Shaping a minibinder against a bacterial scramblase

The target is a scramblase from Thermomonosporaceae, or possibly one domain of it. The binding site consists mostly of loops, where charged side chains mingle with aromatic and other nonpolar ones.

The target sequence is: MRGAAPRAAPFVRPPSGGPSRRTRAGGGASPVPRAAVVLPSFGRMTDLFNSPVLRIDQPRGAPAARSRYKVSDGRGRLLAAAEERDVSLLRQAVRTALGGSDGRRIVHVEDARGVPLLIVDKENKRRTRVNTAEGVHIGSVQNRERYDYALLDAAERPIGHLDGSRFGRKFPVLDVHGNHVAQLDKKWKGAATEALTTADRYSLEIFRPLADPLRVLVVAAPLAIDLMLYESKDWPIE

The starting design, a 72-residue minibinder, is: MYYYFENYKDPAAREFGRLFGEAVRSGFSPRARRRARRAYRRFIRSLEEGLREGEVDEEMLADARRLRELLE

Predicted starting complex, target first:
Amino acid sequence: MRGAAPRAAPFVRPPSGGPSRRTRAGGGASPVPRAAVVLPSFGRMTDLFNSPVLRIDQPRGAPAARSRYKVSDGRGRLLAAAEERDVSLLRQAVRTALGGSDGRRIVHVEDARGVPLLIVDKENKRRTRVNTAEGVHIGSVQNRERYDYALLDAAERPIGHLDGSRFGRKFPVLDVHGNHVAQLDKKWKGAATEALTTADRYSLEIFRPLADPLRVLVVAAPLAIDLMLYESKDWPIE
Amino acid sequence: MYYYFENYKDPAAREFGRLFGEAVRSGFSPRARRRARRAYRRFIRSLEEGLREGEVDEEMLADARRLRELLE
């Protein structure tokens, strides 16, 4: 386990108990350096978070009934799998009858060996929460309007966004300074398929190293967006 | 119930998606087919604009044009 030892090195410092900044306020506990604890865990996990190119596919089948995804690198090597758990047969049948429009979906992301990485919790068509596999909140993807998605940190502060193109083929990822830091592309599947199904294929290219939590949210964005696109009938009729 | 195009920013794509879905659900009844065909023509024009703007490529436009036969 090469990654174990090196990632531990910068963490040998005990949290000095939150030294000067917090002790003057006399507030309760010294603030735990949440970023330090969370960041090393995310930054050392897998090739998924360090790959500059990701391809996200849904297997053919009944995506209305149960969400499933495979995430590969640019060479087609499997990096992660994502799947809803414990979806009852009754719920799957109801979703199939309704075309998939039935609310919350919780997708568990694992690496290629089955090690848990993330929980992607699509609460409704407007909001998807991204959590660690242990349930610690990392941030969220918020759909503000058609193909416009904000990336929010755990404190609900905007840290980036995606502004999708006219036909939803291109989603440039911008940071808070307006820099184009990644590109999410949605593959055209054919006009009949686009009209009749939500099953999609995405390609994500990350142009430069990103700091967490933005890195994690950008990697999760294709899943979050695909899950939220599933519930399209709630948009205003124009 | 297949409102897939409802997420598009392009209004012509949204209208076509709605009417094509209705045509599919009706087994392509003559009325539903005619409505979808009119929306389809506007959708194709929007894709042609998208080609000039660089979002749509020739393969995408050619694929969308193949759908015409279902609507005739």
């Amino acid at each position: 386990m090469r990654g174990a030892a090196p990632r531990a090195a910068p963490f040998v410092r005990p949290p000095s108990g939150g030294p000067s900044r917090r002790t003057r306020a006399g507030g309760g506990a010294s603030p735990v350096p949440r970023a330090a604890v969370v960041l090393p865990s995310f930054g050392r996990m897998t090739d998924l978070f360090n790959s500059p190119v990701l391809r996200i596919d849904q297997p053919r089948g009944a995506p209305a009934a149960r969400s499933r995804y495979k995430v590969s690198d640019g060479r087609g090597r499997l990096l992660a799998a994502a799947e809803e758990r414990d979806v009852s047969l009754l719920r799957q049948a109801v979703r199939t009858a309704l075309g998939g429009s039935d609310g919350r979906r919780i997708v568990h992301v694992e690496d290629a060996r089955g090690v848990p990485l993330l929980i992607v919790d699509k609460e409704n068509k407007r909001r998807t929460r991204v959590n660690t596999a242990e349930g610690v909140h990392i941030g969220s993807v918020q759909n503000r309007e058609r193909y416009d998605y904000a990336l929010l940190d755990a404190a609900e502060r905007p840290i980036g966004h995606l502004d999708g193109s006219r036909f939803g083929r291109k989603f440039p990822v911008l940071d808070v300074h307006g820099n184009h830091v990644a590109q999410l592309d949605k593959k055209w599947k054919g006009a009949a398929t686009e009209a009749l199904t939500t099953a999609d294929r995405y390609s994500l290219e990350i142009f430069r190293p990103l700091a967490d939590p933005l890195r994690v949210l950008v990697v999760a964005a294709p899943l979050a967006i695909d899950l939220m696109l599933y519930e399209s009938k709630d948009w205003p009729i124009e | 119930m297949y409102y897939y195009f409802e997420n598009y920013k392009d209004p012509a794509a949204r209208e076509f998606g709605r009417l094509f879905g209705e045509a599919v659900r009706s087994g392509f009844s003559p009325r539903a087919r005619r409505r979808a065909r009119r929306a389809y023509r506007r959708f194709i024009r929007s894709l042609e604009e998208g080609l000039r703007e660089g979002e749509v490529d020739e393969e995408m436009l050619a694929d969308a044009r193949r759908l015409r036969e279902l609507l005739e």

Every structure and binding effect described here is computed rather than measured. The binder has an N-terminal loop followed by three helices. Each mutant is compared with the parent, meaning the best design up to that point.

Which binds more tightly, the A13M and G50L mutant or the starting design? The starting design is predicted to. Binder A13 in helix 1 rests against target F167, which G50 in helix 2 just grazes. The mutant has no reliable bound structure, perhaps because larger side chains crowd that ring.

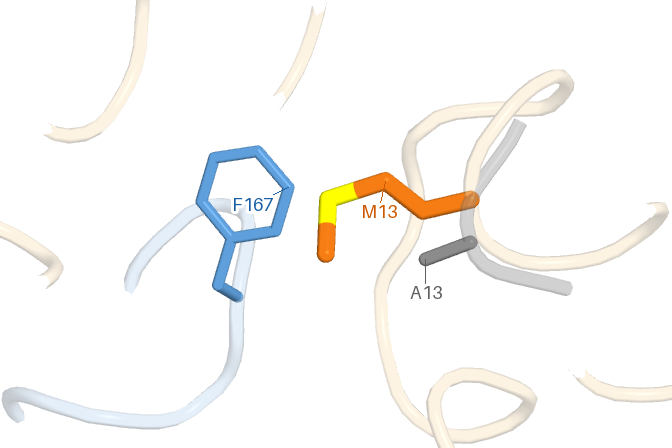
A13M laid onto the parent's pose near target F167, with the old side chain gray, the new one orange and the target blue. In every panel, a dashed line is a polar contact in that particular model; some don't hold up in repeat predictions, and the text doesn't count them.

Would A13K with R14Q hurt binding? Yes, it is predicted to. In helix 1, binder R14 lies against the similarly charged target R146, so glutamine might relieve some repulsion. But the pair also puts a long, charged lysine beside target F167, and the mutant cannot be placed with confidence.

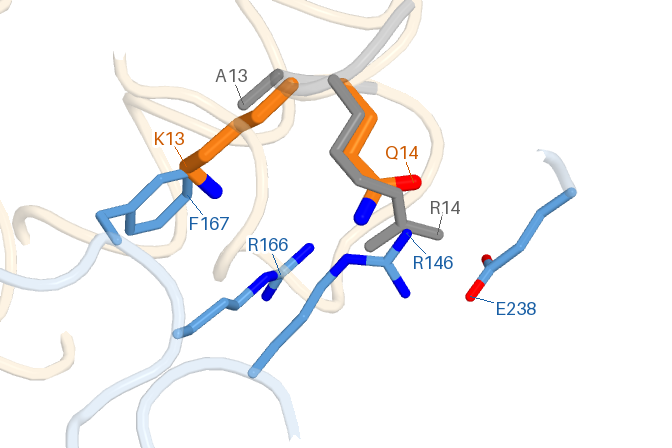
A13K and R14Q laid onto the parent's pose, with target R146, R166, F167 and E238.

How does A13L with R14L rank against the parent? The parent is expected to bind more strongly, and again no dependable pose emerges. All three mutants enlarge binder A13, which suggests that space beside target F167 is tight, although none changes that position alone.

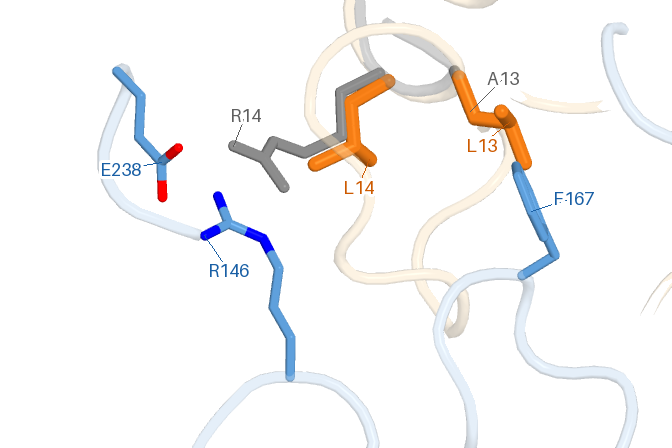
A13L and R14L laid onto the parent's pose, with target R146, F167 and E238.

Which holds the target more tightly, the E49L and V56I mutant or the parent? The mutant is predicted to, and it becomes the parent. Binder position 49 in helix 2 gives up a salt bridge to target R166 for a glancing contact. In the following loop, I56 packs against target F167 as valine did. Its extra carbon may fit the ring better, but the pose shifts and neither substitution can take sole credit.

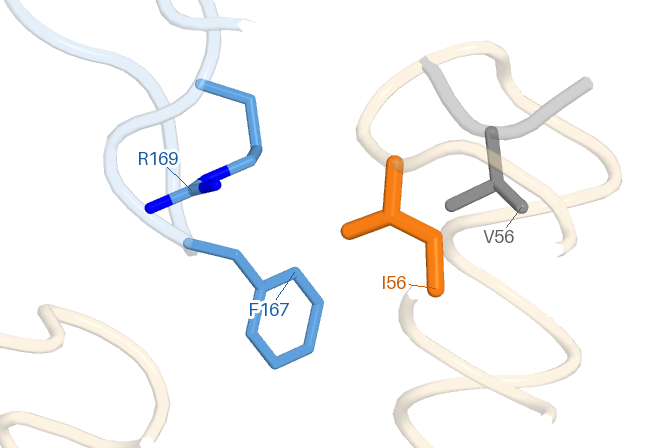
V56I with target F167 and R169.

Would E53R weaken the binder's grip? No, it is predicted to help, and it is kept. This helix 2 substitution replaces a salt bridge to target R166 with two neighbouring positive charges, so the local chemistry does not explain the gain. The shifted pose might: binder E6 gains a hydrogen bond to target Y147 and a salt bridge to target K186.

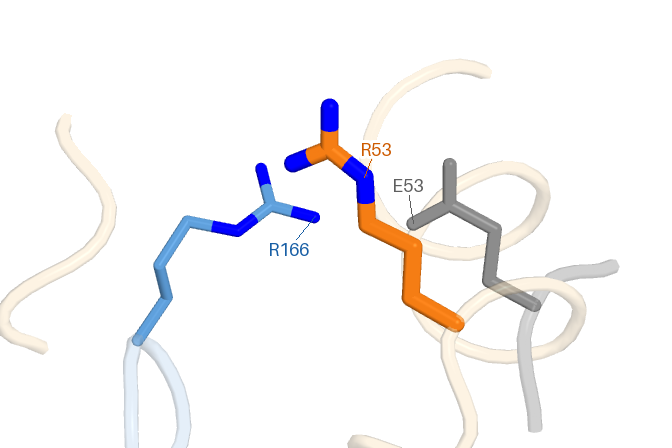
E53R with target R166.

Where does I56Q rank against the parent? Its predicted binding is far weaker. Binder I56 sits in the loop between helices 2 and 3, against target F167 and R169, and with glutamine there is no convincing pose. A polar amide is probably a poor replacement for a branched hydrocarbon at this spot.

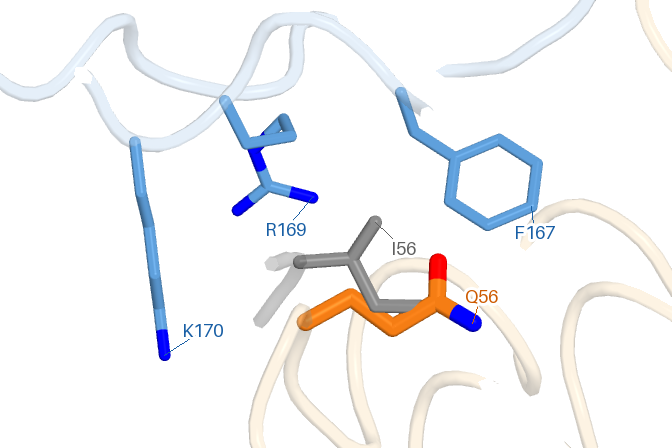
I56Q with target F167, R169 and K170.

Compare the A64Y and L70R mutant with the parent: which binds better? The mutant does in the prediction, so both substitutions carry forward. Neither helix 3 position had a steady target contact before. In the shifted pose, binder Y64 packs against target W188, while R70 only brushes target E238. The aromatic contact is a plausible cause, though it is not tested separately.

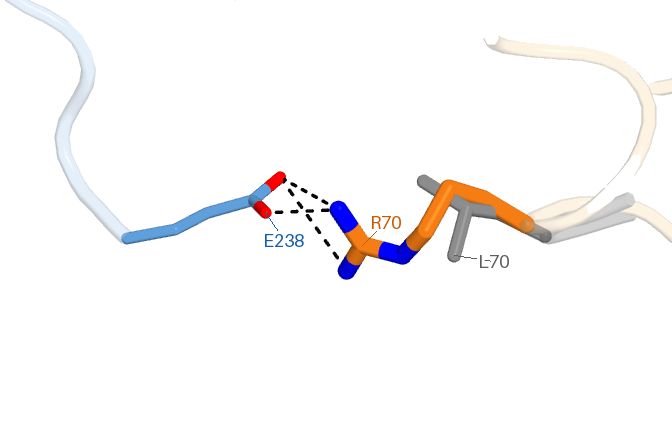
L70R with target E238, the old binder laid onto the new pose.

Would Y2R with Y3W hurt binding? Yes, the predicted loss is large. In the N-terminal loop, binder Y2 packs against target P236, whereas arginine only skims target D234. Position 3 makes no steady contact with either side chain. Aromatic rings sit well on proline, so losing that pairing may be the main cost.

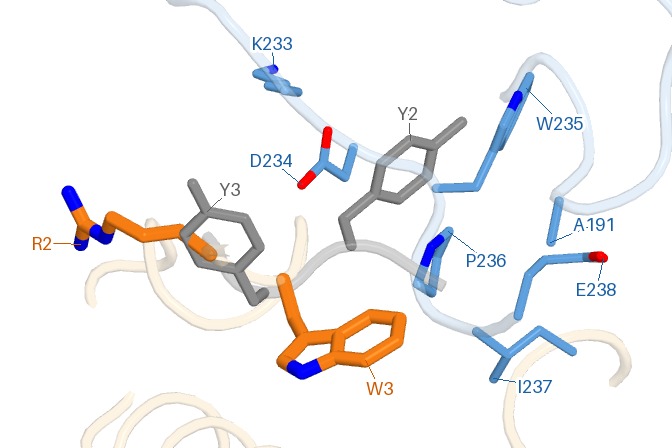
Y2R and Y3W with target A191 and K233 through E238.

How does Y8K with E59D rank against the parent? The parent is modelled to bind far more strongly. Binder loop residue Y8 contacts target Y147 and F167, while E59 in helix 3 hardly reaches target W188. The mutant has no trustworthy pose, and the missing tyrosine ring seems the likelier reason.

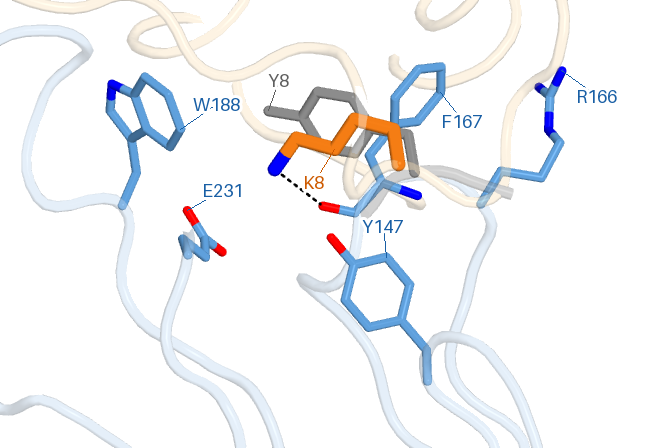
Y8K with target Y147, R166, F167, W188 and E231.

Which binds more tightly, the E59H and M60F mutant or the parent? The parent, by a wide predicted margin. In helix 3, position 59 still grazes target W188, and F60 meets target F167, R169 and W188 as methionine did. However, binder D63 loses its hydrogen bond to the target A191 backbone, and binder Y64 comes off W188. A rigid ring may disturb neighbours that flexible methionine accommodates.

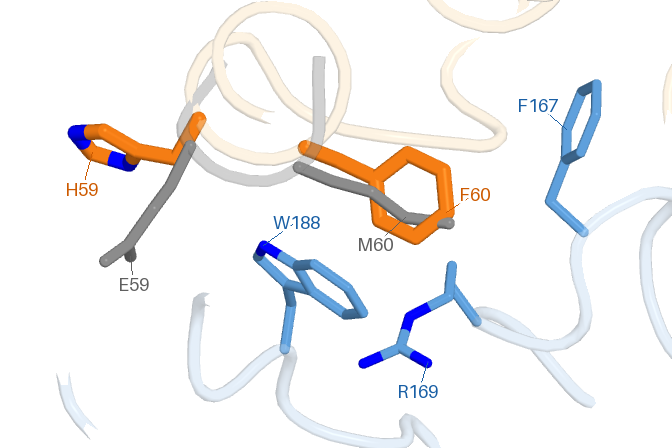
E59H and M60F with target F167, R169 and W188.

Would N7L with E55Y loosen the complex? Yes, it is predicted to do so severely. In the parent's loops, N7 touches target Y147, and E55 contacts target S165 and forms a salt bridge with target R166. The mutant cannot be positioned reliably. Tyrosine lacks the charge for that bridge, which may contribute.

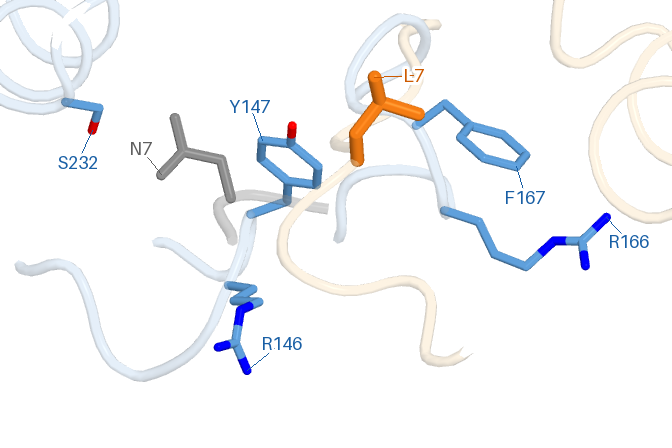
N7L laid onto the parent's pose, with target R146, Y147, R166, F167 and S232.

Rank N7L with Y40H against the parent: which is stronger? The mutant is predicted to be, and it becomes the parent. Binder L7 trades target Y147 for packing against target R146 and D234, with a backbone hydrogen bond to R146. The pose shifts, bringing binder M1 onto target A192, T193 and E194. Position 40 in helix 2 has no steady contact before or after. Since leucine is acceptable here, E55Y probably caused the previous loss.

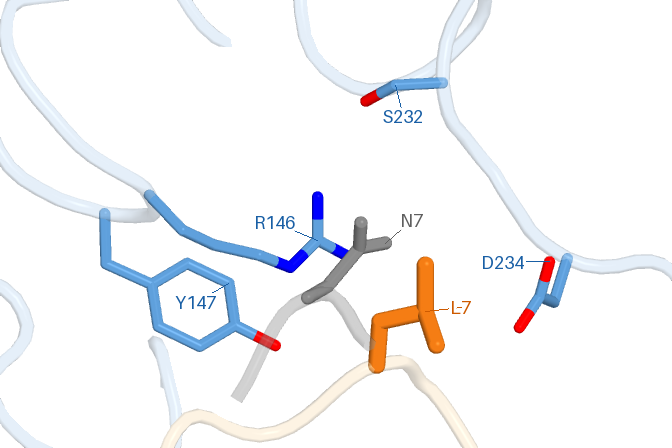
N7L with target R146, Y147, S232 and D234.

Which binds better, the G54R and D57S mutant or the parent? The parent is expected to, by far. Both binder loop residues lightly touch target K170, and D57 also grazes target W188. Such faint contacts do little to explain why the mutant lacks a credible pose. The loop may need glycine's flexibility, or added positive charge may be unwelcome near K170.

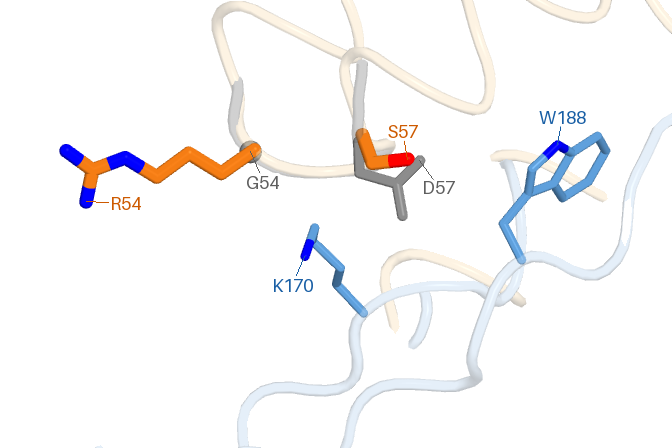
G54R and D57S laid onto the parent's pose, with target K170 and W188.

Would L7F hurt binding? No real effect is predicted, and leucine stays. Phenylalanine keeps the packing and backbone hydrogen bond to target R146, and swaps packing on target D234 for another backbone hydrogen bond. This loop position seems to accept either hydrophobic side chain.

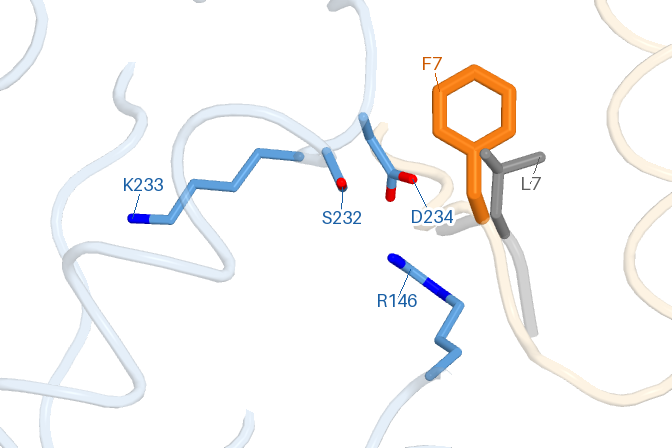
L7F with target R146, S232, K233 and D234.

Where does M1N with L7K rank against the parent? Far lower in predicted binding. Asparagine loses methionine's hold on target A192, T193 and E194, while binder K7 moves to target Y147, L229 and S232. Binder Y2 also loses its backbone pairing with target T193. Together, the two polar replacements appear to unseat the N-terminal loop.

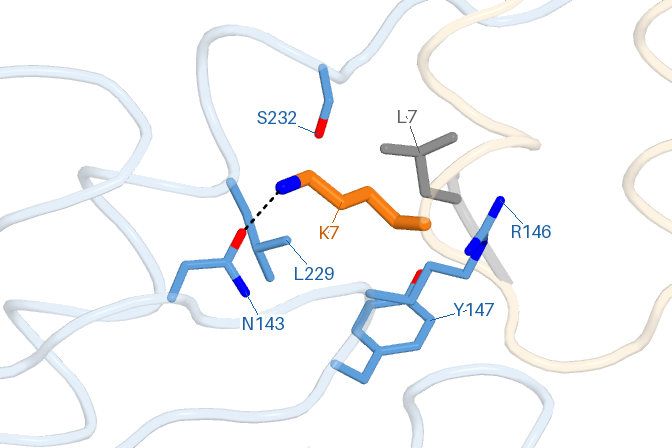
L7K with target N143, R146, Y147, L229 and S232, the old binder laid onto the new pose.

Compare the Y4R and L67P mutant with the parent: which is tighter? The prediction strongly favors the parent and gives the mutant no secure pose. Binder Y4 packs against target A191, A192, T193 and P236, and hydrogen bonds to target A191, T193 and T197. Binder L67 only brushes A191 and A192, but proline could distort helix 3. Either substitution could be responsible.

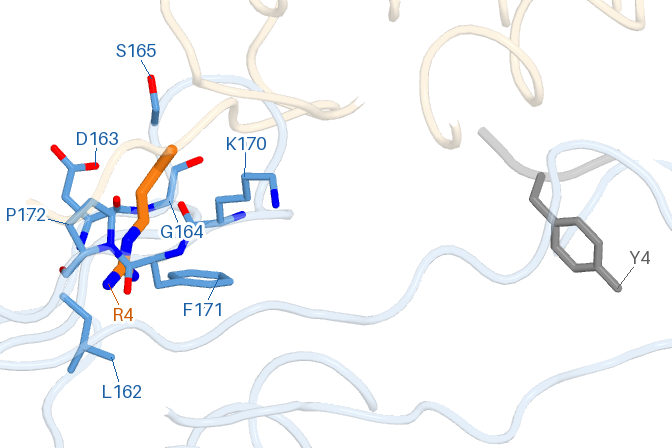
Y4R laid onto the parent's pose, with target L162 through S165 and K170 through P172.

Would M60A hurt how the binder sticks? Yes, a large loss is predicted. Binder M60 spans target F167, R169 and W188, whereas alanine reaches only W188. The pose shifts, and binder M1 and Y2 lose contacts with target T193. This single substitution suggests that methionine's reach helps seat even distant parts of the interface.

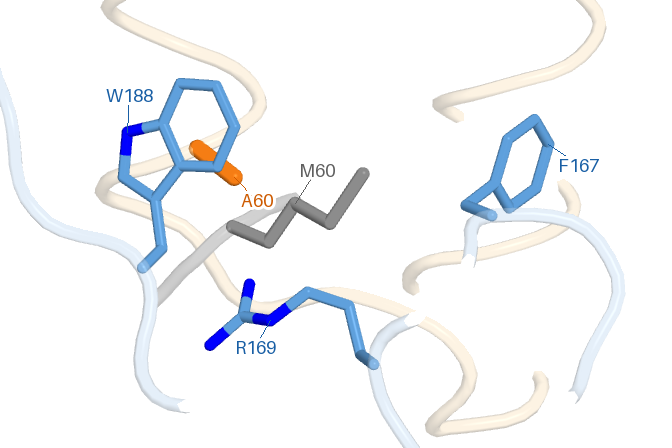
M60A with target F167, R169 and W188.

How does Y8K alone rank against the parent? The parent's computed binding is far stronger. Binder Y8 now rests on target F167, and lysine leaves no reliable pose. Y8K is therefore damaging without E59D, probably because a flexible, charged chain cannot replace the packing between rings.

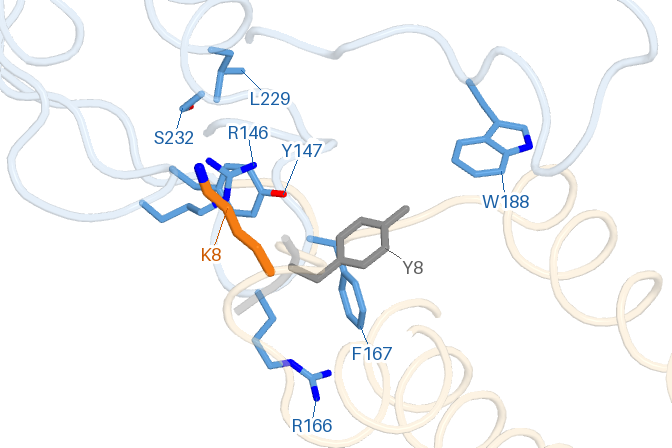
Y8K laid onto the parent's pose, with target residues including Y147, R166, F167 and W188.

The best design carries N7L, Y40H, E49L, E53R, V56I, A64Y and L70R. It is predicted to bind far better than the start, with a confidently modelled interface.

Its sequence is: MYYYFELYKDPAAREFGRLFGEAVRSGFSPRARRRARRAHRRFIRSLELGLRRGEIDEEMLADYRRLRERLE

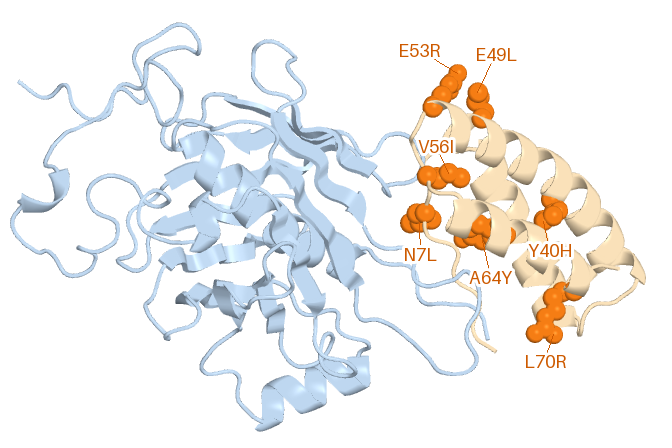
The whole final complex, with the target pale blue, the binder pale orange and the side chains that differ from the start as orange spheres.

The predictions favor a binder that fits nonpolar side chains closely around target F167 and W188. On the binder, that means an aromatic Y8, aliphatic L47 and I56, and a long, flexible M60 that reaches both rings, with Y64 packing against W188 and D63 hydrogen bonding to it. Binder D10 and E55 supply negative partners for target R166, although E53R shows that not every salt bridge there is worth keeping.

They also favor an N-terminal loop laid along target A191 to T197 and P236 to E238. Binder M1 and the aromatic run from Y2 to F5 provide the packing, Y2, Y3 and Y4 pair their backbones with the target's, and leucine or phenylalanine suits position 7.

The clearest things to avoid are lysine at binder position 8, glutamine at 56 and alanine at 60. With less certainty, since the evidence comes from paired substitutions, the predictions also discourage enlarging A13, putting a ring at 60, swapping M1, Y2 or Y4 for strongly polar residues, altering G54, E55 or D57, and placing proline in helix 3.